# Side-chain changes in a minibinder against an AraC/XylS-type helix-turn-helix domain

The target is an HTH araC/xylS-type domain-containing protein from Sphingobacteriaceae, and the binder is a helical minibinder of 91 residues.

Target sequence: MEDISTYVGMTRGNLYKKLKALTAKSPVEFIRYIRLQRASQLLQQKKMYINEVAYMVGFQDVNYFRKCFKEEFGFNPTEFAKQFNN

Starting binder: MSEEEQKELEEWVKAVEDEIKEAESLLDNGAPIILVSTSLDALYFLIKNIEKKFKSEEAKKYVKYFEKKEKKLAARFLEAIKRELEEKENQ

Folding the sequences together gives this model.
């Protein structure tokens, strides 16, 4: 059995490296950042519908997710996913 | 530690307490594995950020306390994953 990180598709080490570069954020912004990083990993690893990704990482509103994702990554989720899917 | 730093620490402590309750609820209700995993990652990194931002002995005590809670929740999650995977193998 692989470790939990492999099973759910995210390594804590990779996320930790990104978090070391973070400026001060509020706790709410910090949690949202983590959810968005998980979403980006899901989009990189699997072909999934955007609404499914949003709900699976804890967003209640797909349109809000799309806005936050674009603010964080510079691309909407669909554009981002195309870089990793044929 | 200054009063401003103490207030900021308390804000982060509350966020961790709230995320512990969220993770417990998700586990209690059998939430999807990815949702539970995301909540536990948030909890883990909130605790690490307290450790990074605050150097006081009070903050270190909070970190130790929260790490114990996070480890218990992670163990519950791991057991849930193991049971699910074992059931699939036996089908």
């Amino acid at each position: 059995m692989e470790d939990i990180s492999t099973y759910v598709g995210m390594t804590r080490g990779n996320l930790y490296k990104k978090l070391k570069a973070l400026t001060a954020k509020s706790p709410v912004e910090f949690i949202r950042y983590i959810r968005l990083q998980r979403a980006s990993q899901l989009l990189q690893q699997k072909k999934m519908y955007i609404n499914e990704v949003a709900y699976m990482v804890g967003f209640q509103d797909v349109n809000y997710f799309r806005k936050c994702f674009k603010e964080e990554f510079g691309f909407n989720p669909t554009e981002f996913a195309k870089q990793f899917n044929n | 530690m200054s009063e401003e730093e103490q207030k900021e620490l308390e804000e982060w402590v509350k966020a961790v307490e709230d995320e512990i309750k969220e993770a417990e609820s998700l586990l209690d209700n059998g939430a999807p594995i990815i949702l539970v995993s995301t909540s536990l990652d948030a909890l883990y990194f909130l605790i690490k950020n307290i450790e990074k931002k605050f150097k006081s002995e009070e903050a270190k005590k909070y970190v130790k306390y929260f790490e114990k809670k996070e480890k218990k929740l992670a163990a519950r999650f791991l057991e849930a994953i193991k049971r699910e995977l074992e059931e699939k193998e036996n089908q």

The site is largely helical. At one end, the target's Leu15, Tyr16, Leu19, Pro27, Phe30, Ile31 and Ile34 form a mostly nonpolar surface. At the other lie its Leu42, Met56 and Val57, with Ile4, Tyr7 and Val8 alongside. The binder lays its second helix across this surface, and Asp41 on that helix forms salt bridges with the target's Arg12 and Arg38. The binder's first helix covers the region around target Pro27, while its third reaches toward the target's N-terminus.

All structures and binding outcomes here are computed, not measured. Each mutant is built on the working design, the best so far, and compared with it.

## Leucine in place of Ala15

Leucine in place of the binder's Ala15 is predicted to destabilize the complex. The alanine, on the first helix, rests against target Pro27, and with leucine the binder no longer settles into a reliable position. The likely reason is space: a methyl group fits where the two backbones approach closely, whereas a branched side chain may hold them apart.

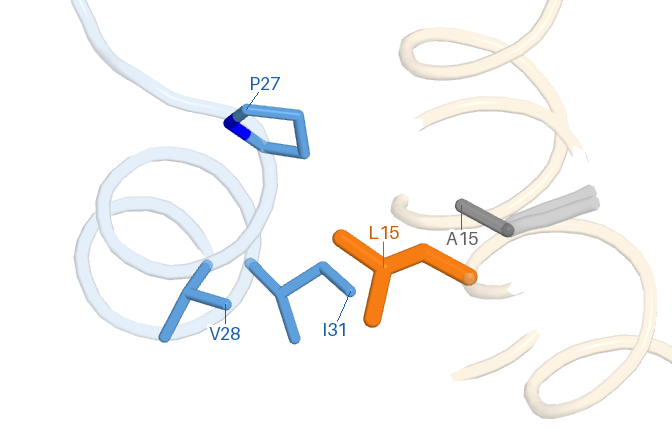
Leucine in place of Ala15 near target Pro27, Val28 and Ile31, with the old side chain gray, the new one orange and target residues blue. In every panel, a dashed line is a polar contact in that particular model; a bond that most other predictions lack is treated as absent in the text.

## Glutamine in place of Phe45

The modelled complex suggests that glutamine in place of the binder's Phe45 loosens binding. From the second helix, the phenyl ring lies among the target's Arg12, Leu15, Tyr16, Leu19, Phe30 and Ile34. The mutant has no dependable bound arrangement. Burying an amide in such a greasy hollow would strip it of water while offering few hydrogen bonds in return.

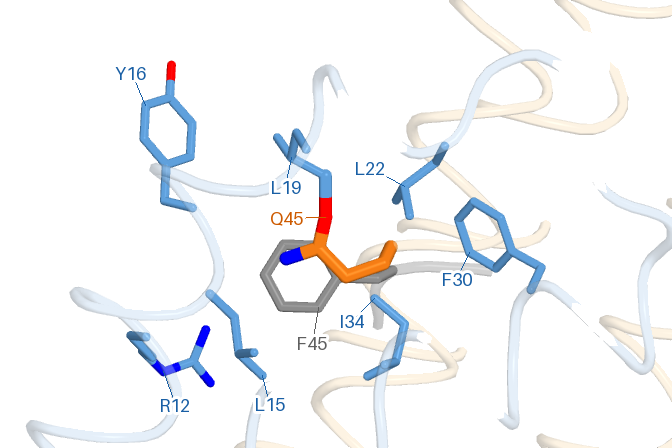
Glutamine in place of Phe45, with target Arg12, Leu15, Tyr16, Leu19, Phe30 and Ile34.

## Phenylalanine in place of Leu46

With phenylalanine in place of the binder's Leu46, the mutant is predicted to be a poorer binder. The leucine, also on the second helix, sits against target Phe30 and Ile31, and after the change the docking becomes uncertain. Both side chains are hydrophobic, so I suspect that the larger, rigid ring is the wrong shape for this spot.

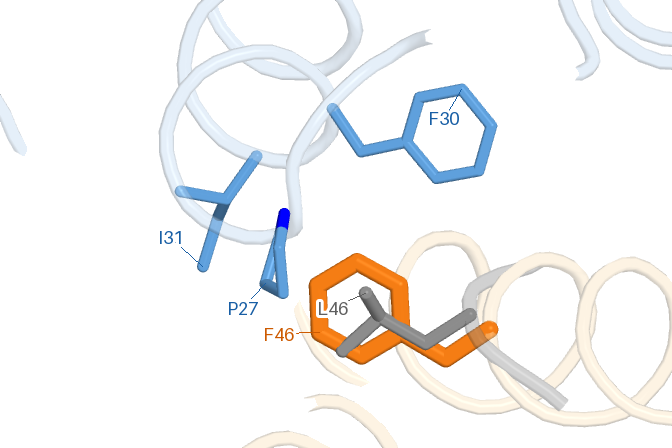
Phenylalanine in place of Leu46, with target Pro27, Phe30 and Ile31.

## Phenylalanine in place of Tyr44

With phenylalanine in place of the binder's Tyr44, predicted affinity stays about where it was. Either ring lies against target Arg12 from the second helix, so the hydroxyl seems dispensable. Binder Ile81 also picks up a contact with target Ile4, to no evident benefit. The working design keeps tyrosine.

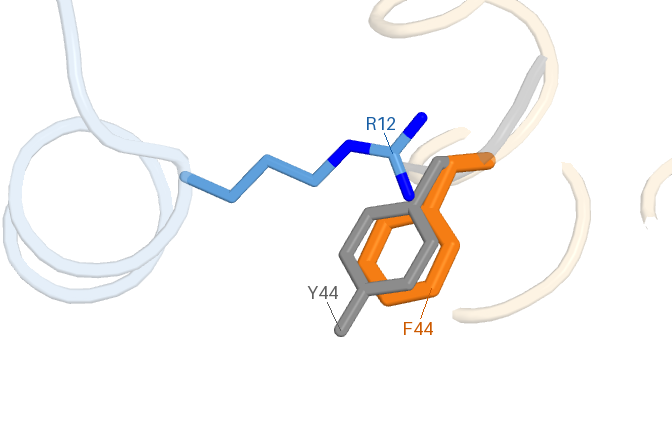
Phenylalanine in place of Tyr44, beside target Arg12.

## Leucine in place of Phe45

Leucine in place of the binder's Phe45 spares the predicted affinity. It gives up the ring's contacts with target Arg12 and Leu19 but still meets Leu15, Tyr16, Phe30 and Ile34. Set beside the glutamine mutant, this suggests that the hollow needs a sizeable nonpolar side chain, which need not be aromatic. With nothing gained, phenylalanine stays.

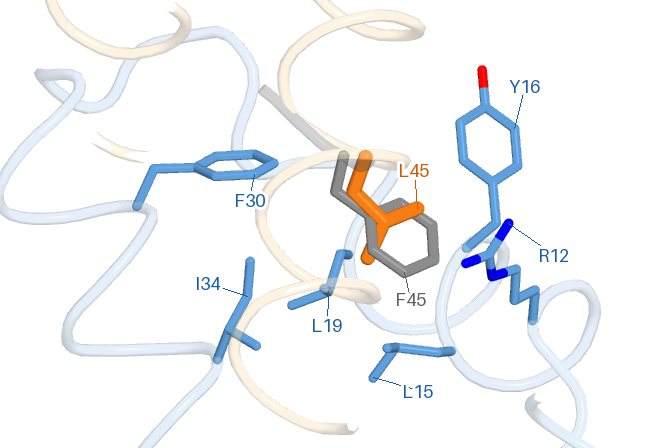
Leucine in place of Phe45, with target Arg12, Leu15, Tyr16, Leu19, Phe30 and Ile34.

## Glutamate in place of Leu46

Glutamate in place of the binder's Leu46 destabilizes the computed complex. No credible placement of the binder emerges, and target Phe30 and Ile31, which the leucine covers, have little to offer a carboxylate. Taken with the phenylalanine mutant, this implies that the position is particular about both shape and polarity.

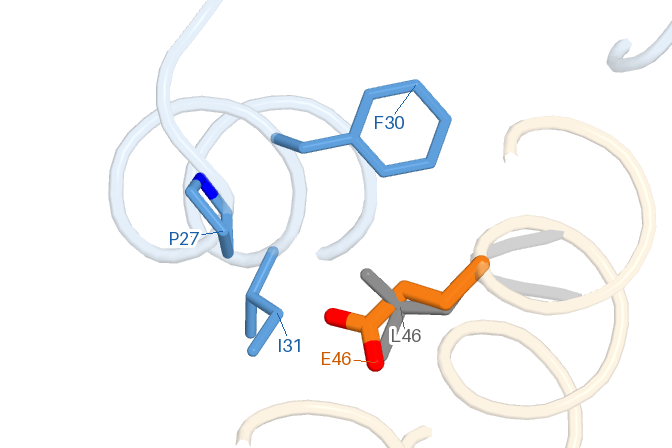
Glutamate in place of Leu46, superimposed on the working design's pose, with target Pro27, Phe30 and Ile31.

## Methionine in place of Glu11

Modelling suggests that methionine in place of the binder's Glu11 makes no real difference to binding. Both side chains lean on target Pro27 from the first helix. This is probably a partly exposed contact at the rim, where trading a charge for a nonpolar group buries little extra surface. Glutamate is retained.

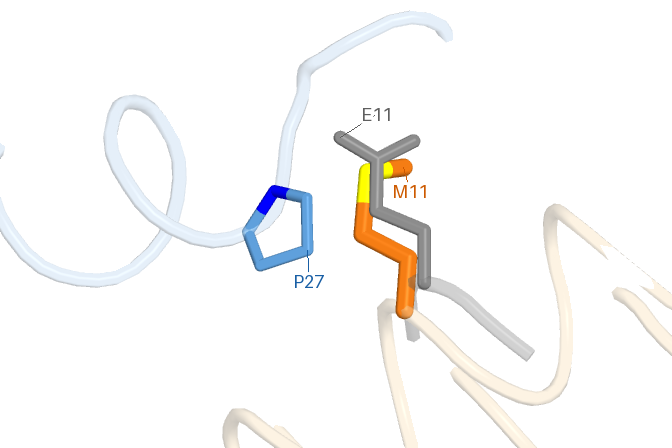
Methionine in place of Glu11, beside target Pro27.

## Threonine in place of Trp12

Threonine in place of the binder's Trp12 gives what is predicted to be a weaker binder. The indole spreads from the first helix over target Ser26, Pro27 and Phe30, and without it the binder's position is poorly defined. Threonine is presumably too short to cover that patch, and its branching near the backbone also suits a helix less well.

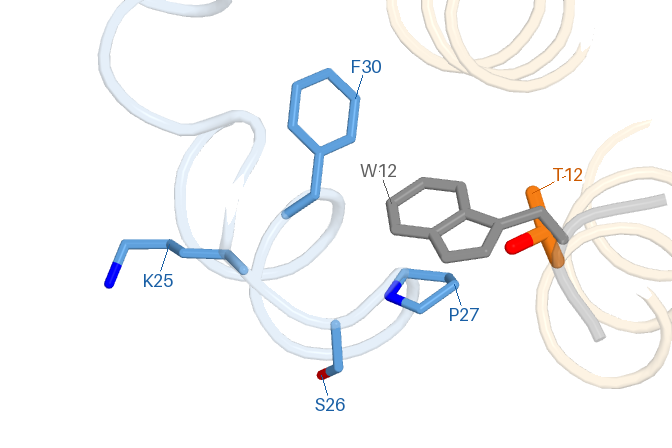
Threonine in place of Trp12, with target Lys25, Ser26, Pro27 and Phe30.

## Leucine in place of Ile34

With leucine in place of the binder's Ile34, affinity is expected to increase. This residue, near the start of the second helix, keeps its contacts with target Leu42 and Met56 and now reaches Tyr7 as well. Its neighbour Leu35 comes onto target Met56. On the third helix, Leu85 gains target Ile4, while Phe77 loses Ile4 and Ile81 loses Tyr7.

The two isomers differ only in where they branch, so a better fit, with some resettling of the binder, is the likely explanation. This mutant becomes the working design.

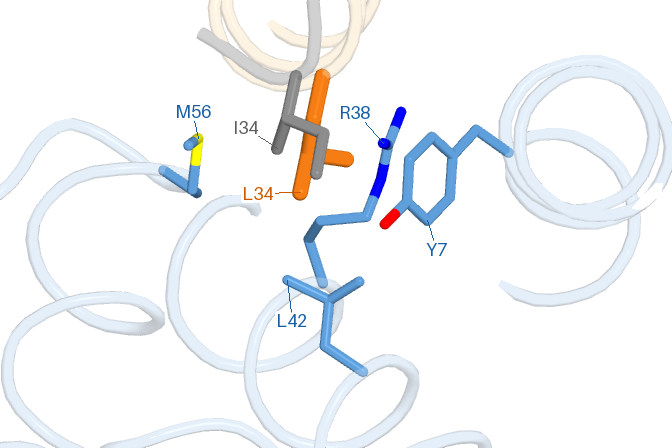
Leucine in place of Ile34, with target Tyr7, Arg38, Leu42 and Met56.

## Glutamate in place of Leu34

Glutamate in place of the binder's new Leu34 severely compromises predicted affinity. Where leucine nestles among target Tyr7, Leu42 and Met56, glutamate leaves no trustworthy complex to inspect. Isoleucine and leucine are both accommodated here, so the cost probably comes from putting a charge into nonpolar surroundings, even with target Arg38 nearby. Leucine stays.

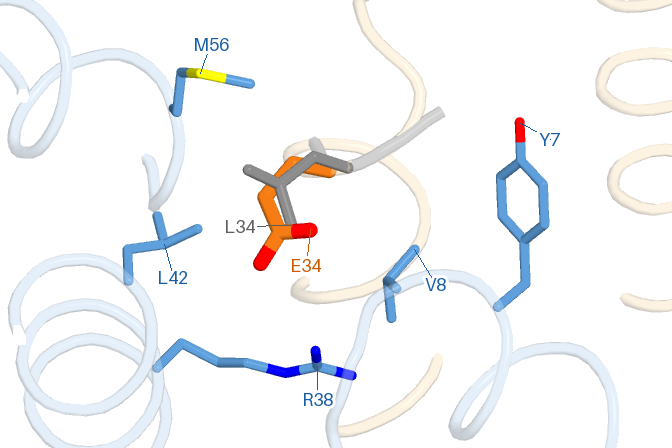
Glutamate in place of Leu34, with target Tyr7, Val8, Arg38, Leu42 and Met56.

## Valine in place of Ala42

Valine in place of the binder's Ala42 is predicted to stabilize the complex greatly. From the middle of the second helix, alanine touches only target Ile34, whereas valine also reaches Ile31. Nearby, binder Thr38 gains a hydrogen bond to target Arg38, and binder Asp41 now packs against that arginine. Binder Glu11 eases away from target Pro27.

My reading is that the added methyl groups fill a nonpolar gap and help seat the helix against the arginine. Valine joins Leu34 in the working design.

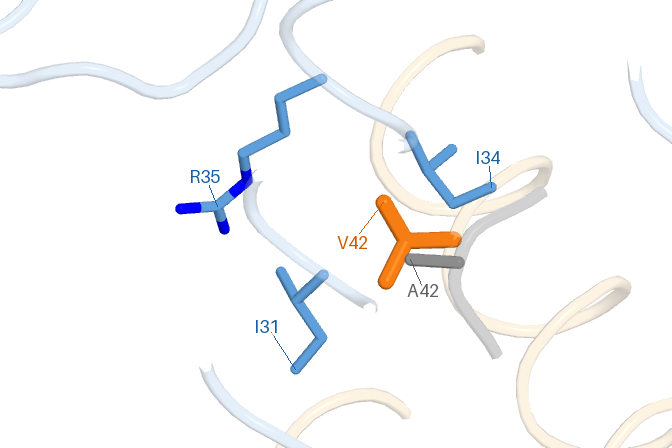
Valine in place of Ala42, with target Ile31, Ile34 and Arg35.

## Tyrosine in place of Glu70

In the model, tyrosine in place of the binder's Glu70 leaves binding essentially unchanged. This third-helix glutamate forms a salt bridge with target Arg12 in the starting design, but by now only grazes it. Tyrosine lies against target Met1 and Glu2 and makes hydrogen bonds to the Glu2 backbone and to Arg12. These contacts bring no evident gain, perhaps because a chain terminus tends to be mobile and exposed. Glutamate stays.

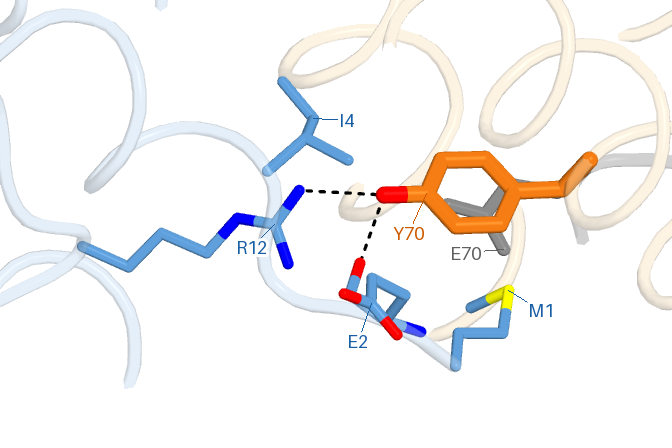
Tyrosine in place of Glu70, with target Met1, Glu2, Ile4 and Arg12.

## Glutamine in place of Asn49

With glutamine in place of the binder's Asn49, the mutant is predicted to bind about as well as the working design. Both amides, toward the end of the second helix, touch target Phe30. The extra methylene finds no new partner, and asparagine is kept.

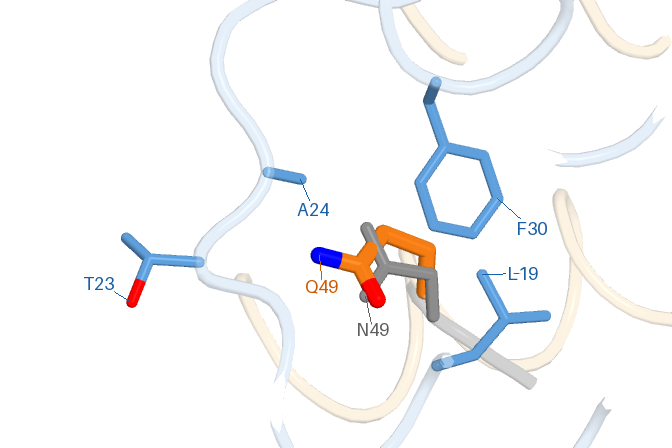
Glutamine in place of Asn49, with target Leu19, Thr23, Ala24 and Phe30.

## Phenylalanine in place of Leu35

With phenylalanine in place of the binder's Leu35, affinity is expected to fall sharply. In the working design this second-helix leucine lies against target Tyr55 and Met56, and the ring keeps only Met56. Binder Pro32 also loses Met56, and binder Asp41 no longer packs against target Arg38. Losses at that distance suggest that the bulkier side chain shifts the helix out of its seat, so leucine remains.

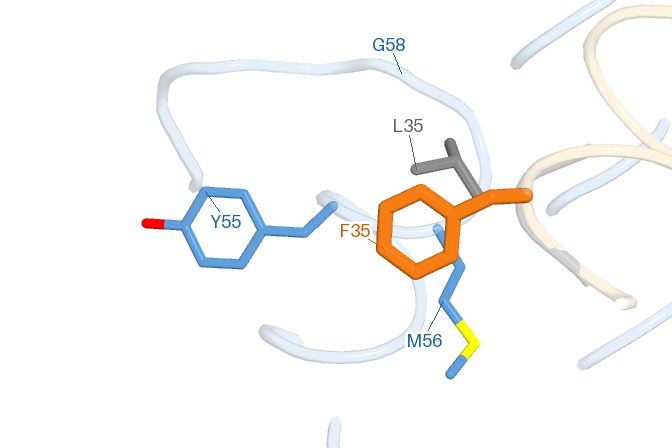
Phenylalanine in place of Leu35, with target Tyr55, Met56 and Gly58.

## Glutamine in place of Ile81

Glutamine in place of the binder's Ile81 has little effect on computed affinity. The isoleucine, on the third helix, currently touches target Ile4 and Tyr7, while glutamine keeps only Tyr7. Binder Leu40 picks up Ile4, which may compensate, and binder Asp41 loses its packing against target Arg38. That last contact also goes with phenylalanine at 35, so its loss alone is unlikely to explain that mutant's decline. Isoleucine is retained.

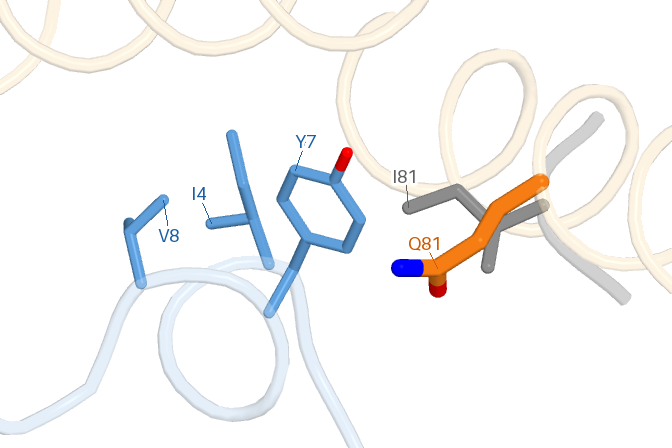
Glutamine in place of Ile81, with target Ile4, Tyr7 and Val8.

## Aspartate in place of Glu11

Aspartate in place of the binder's Glu11 leaves the predicted stability of the complex much the same. The glutamate now only brushes target Pro27, as does the shorter aspartate. Like the methionine mutant, this points to a peripheral position that contributes little, and the change is not adopted.

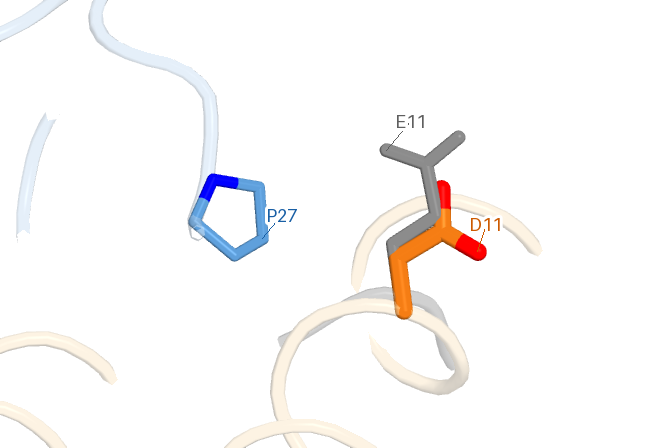
Aspartate in place of Glu11, beside target Pro27.

## The resulting design

The best design carries leucine in place of Ile34 and valine in place of Ala42. It is predicted to bind far better than the starting design, with a confidently modelled interface.

Final binder: MSEEEQKELEEWVKAVEDEIKEAESLLDNGAPILLVSTSLDVLYFLIKNIEKKFKSEEAKKYVKYFEKKEKKLAARFLEAIKRELEEKENQ

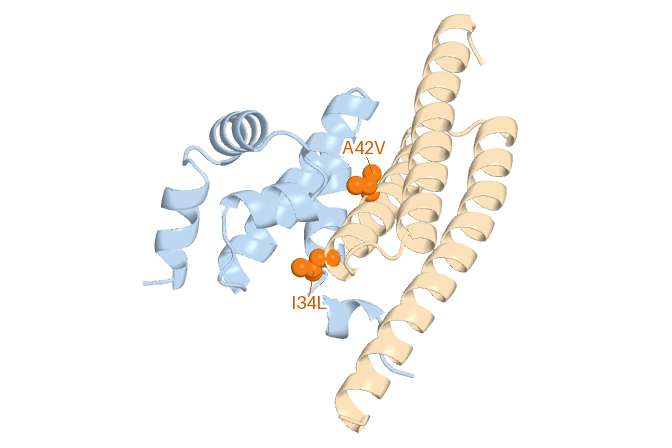
The whole final complex, with the target pale blue, the binder pale orange and the side chains that differ from the start as orange spheres.

## What this target wants from a binder

The predictions favor a helix presenting closely fitted nonpolar side chains. On the binder, that means leucine at 34 against target Leu42 and Met56, leucine at 35 against Tyr55 and Met56, valine at 42 against Ile31 and Ile34, and leucine at 46 against Phe30 and Ile31. Binder position 45 takes phenylalanine or leucine. On the first helix, the models prefer the broad Trp12 and the small Ala15 around target Pro27.

The binder's Ser37, Thr38 and Asp41 engage target Arg38 in the final model, and Asp41 also pairs with target Arg12. None of these binder residues is varied here, so their importance is inferred from the structure alone. Binder positions 11, 44, 49, 70 and 81 tolerate the changes tried without a predicted gain.

The predictions argue against charge at binder positions 34 and 46, a polar amide at 45, a small side chain at 12, and extra bulk at 15, 35 or 46. Added size pays where there seems to be a gap to fill, as at 42, and elsewhere in the core the models favor a nonpolar side chain whose shape matches the available space.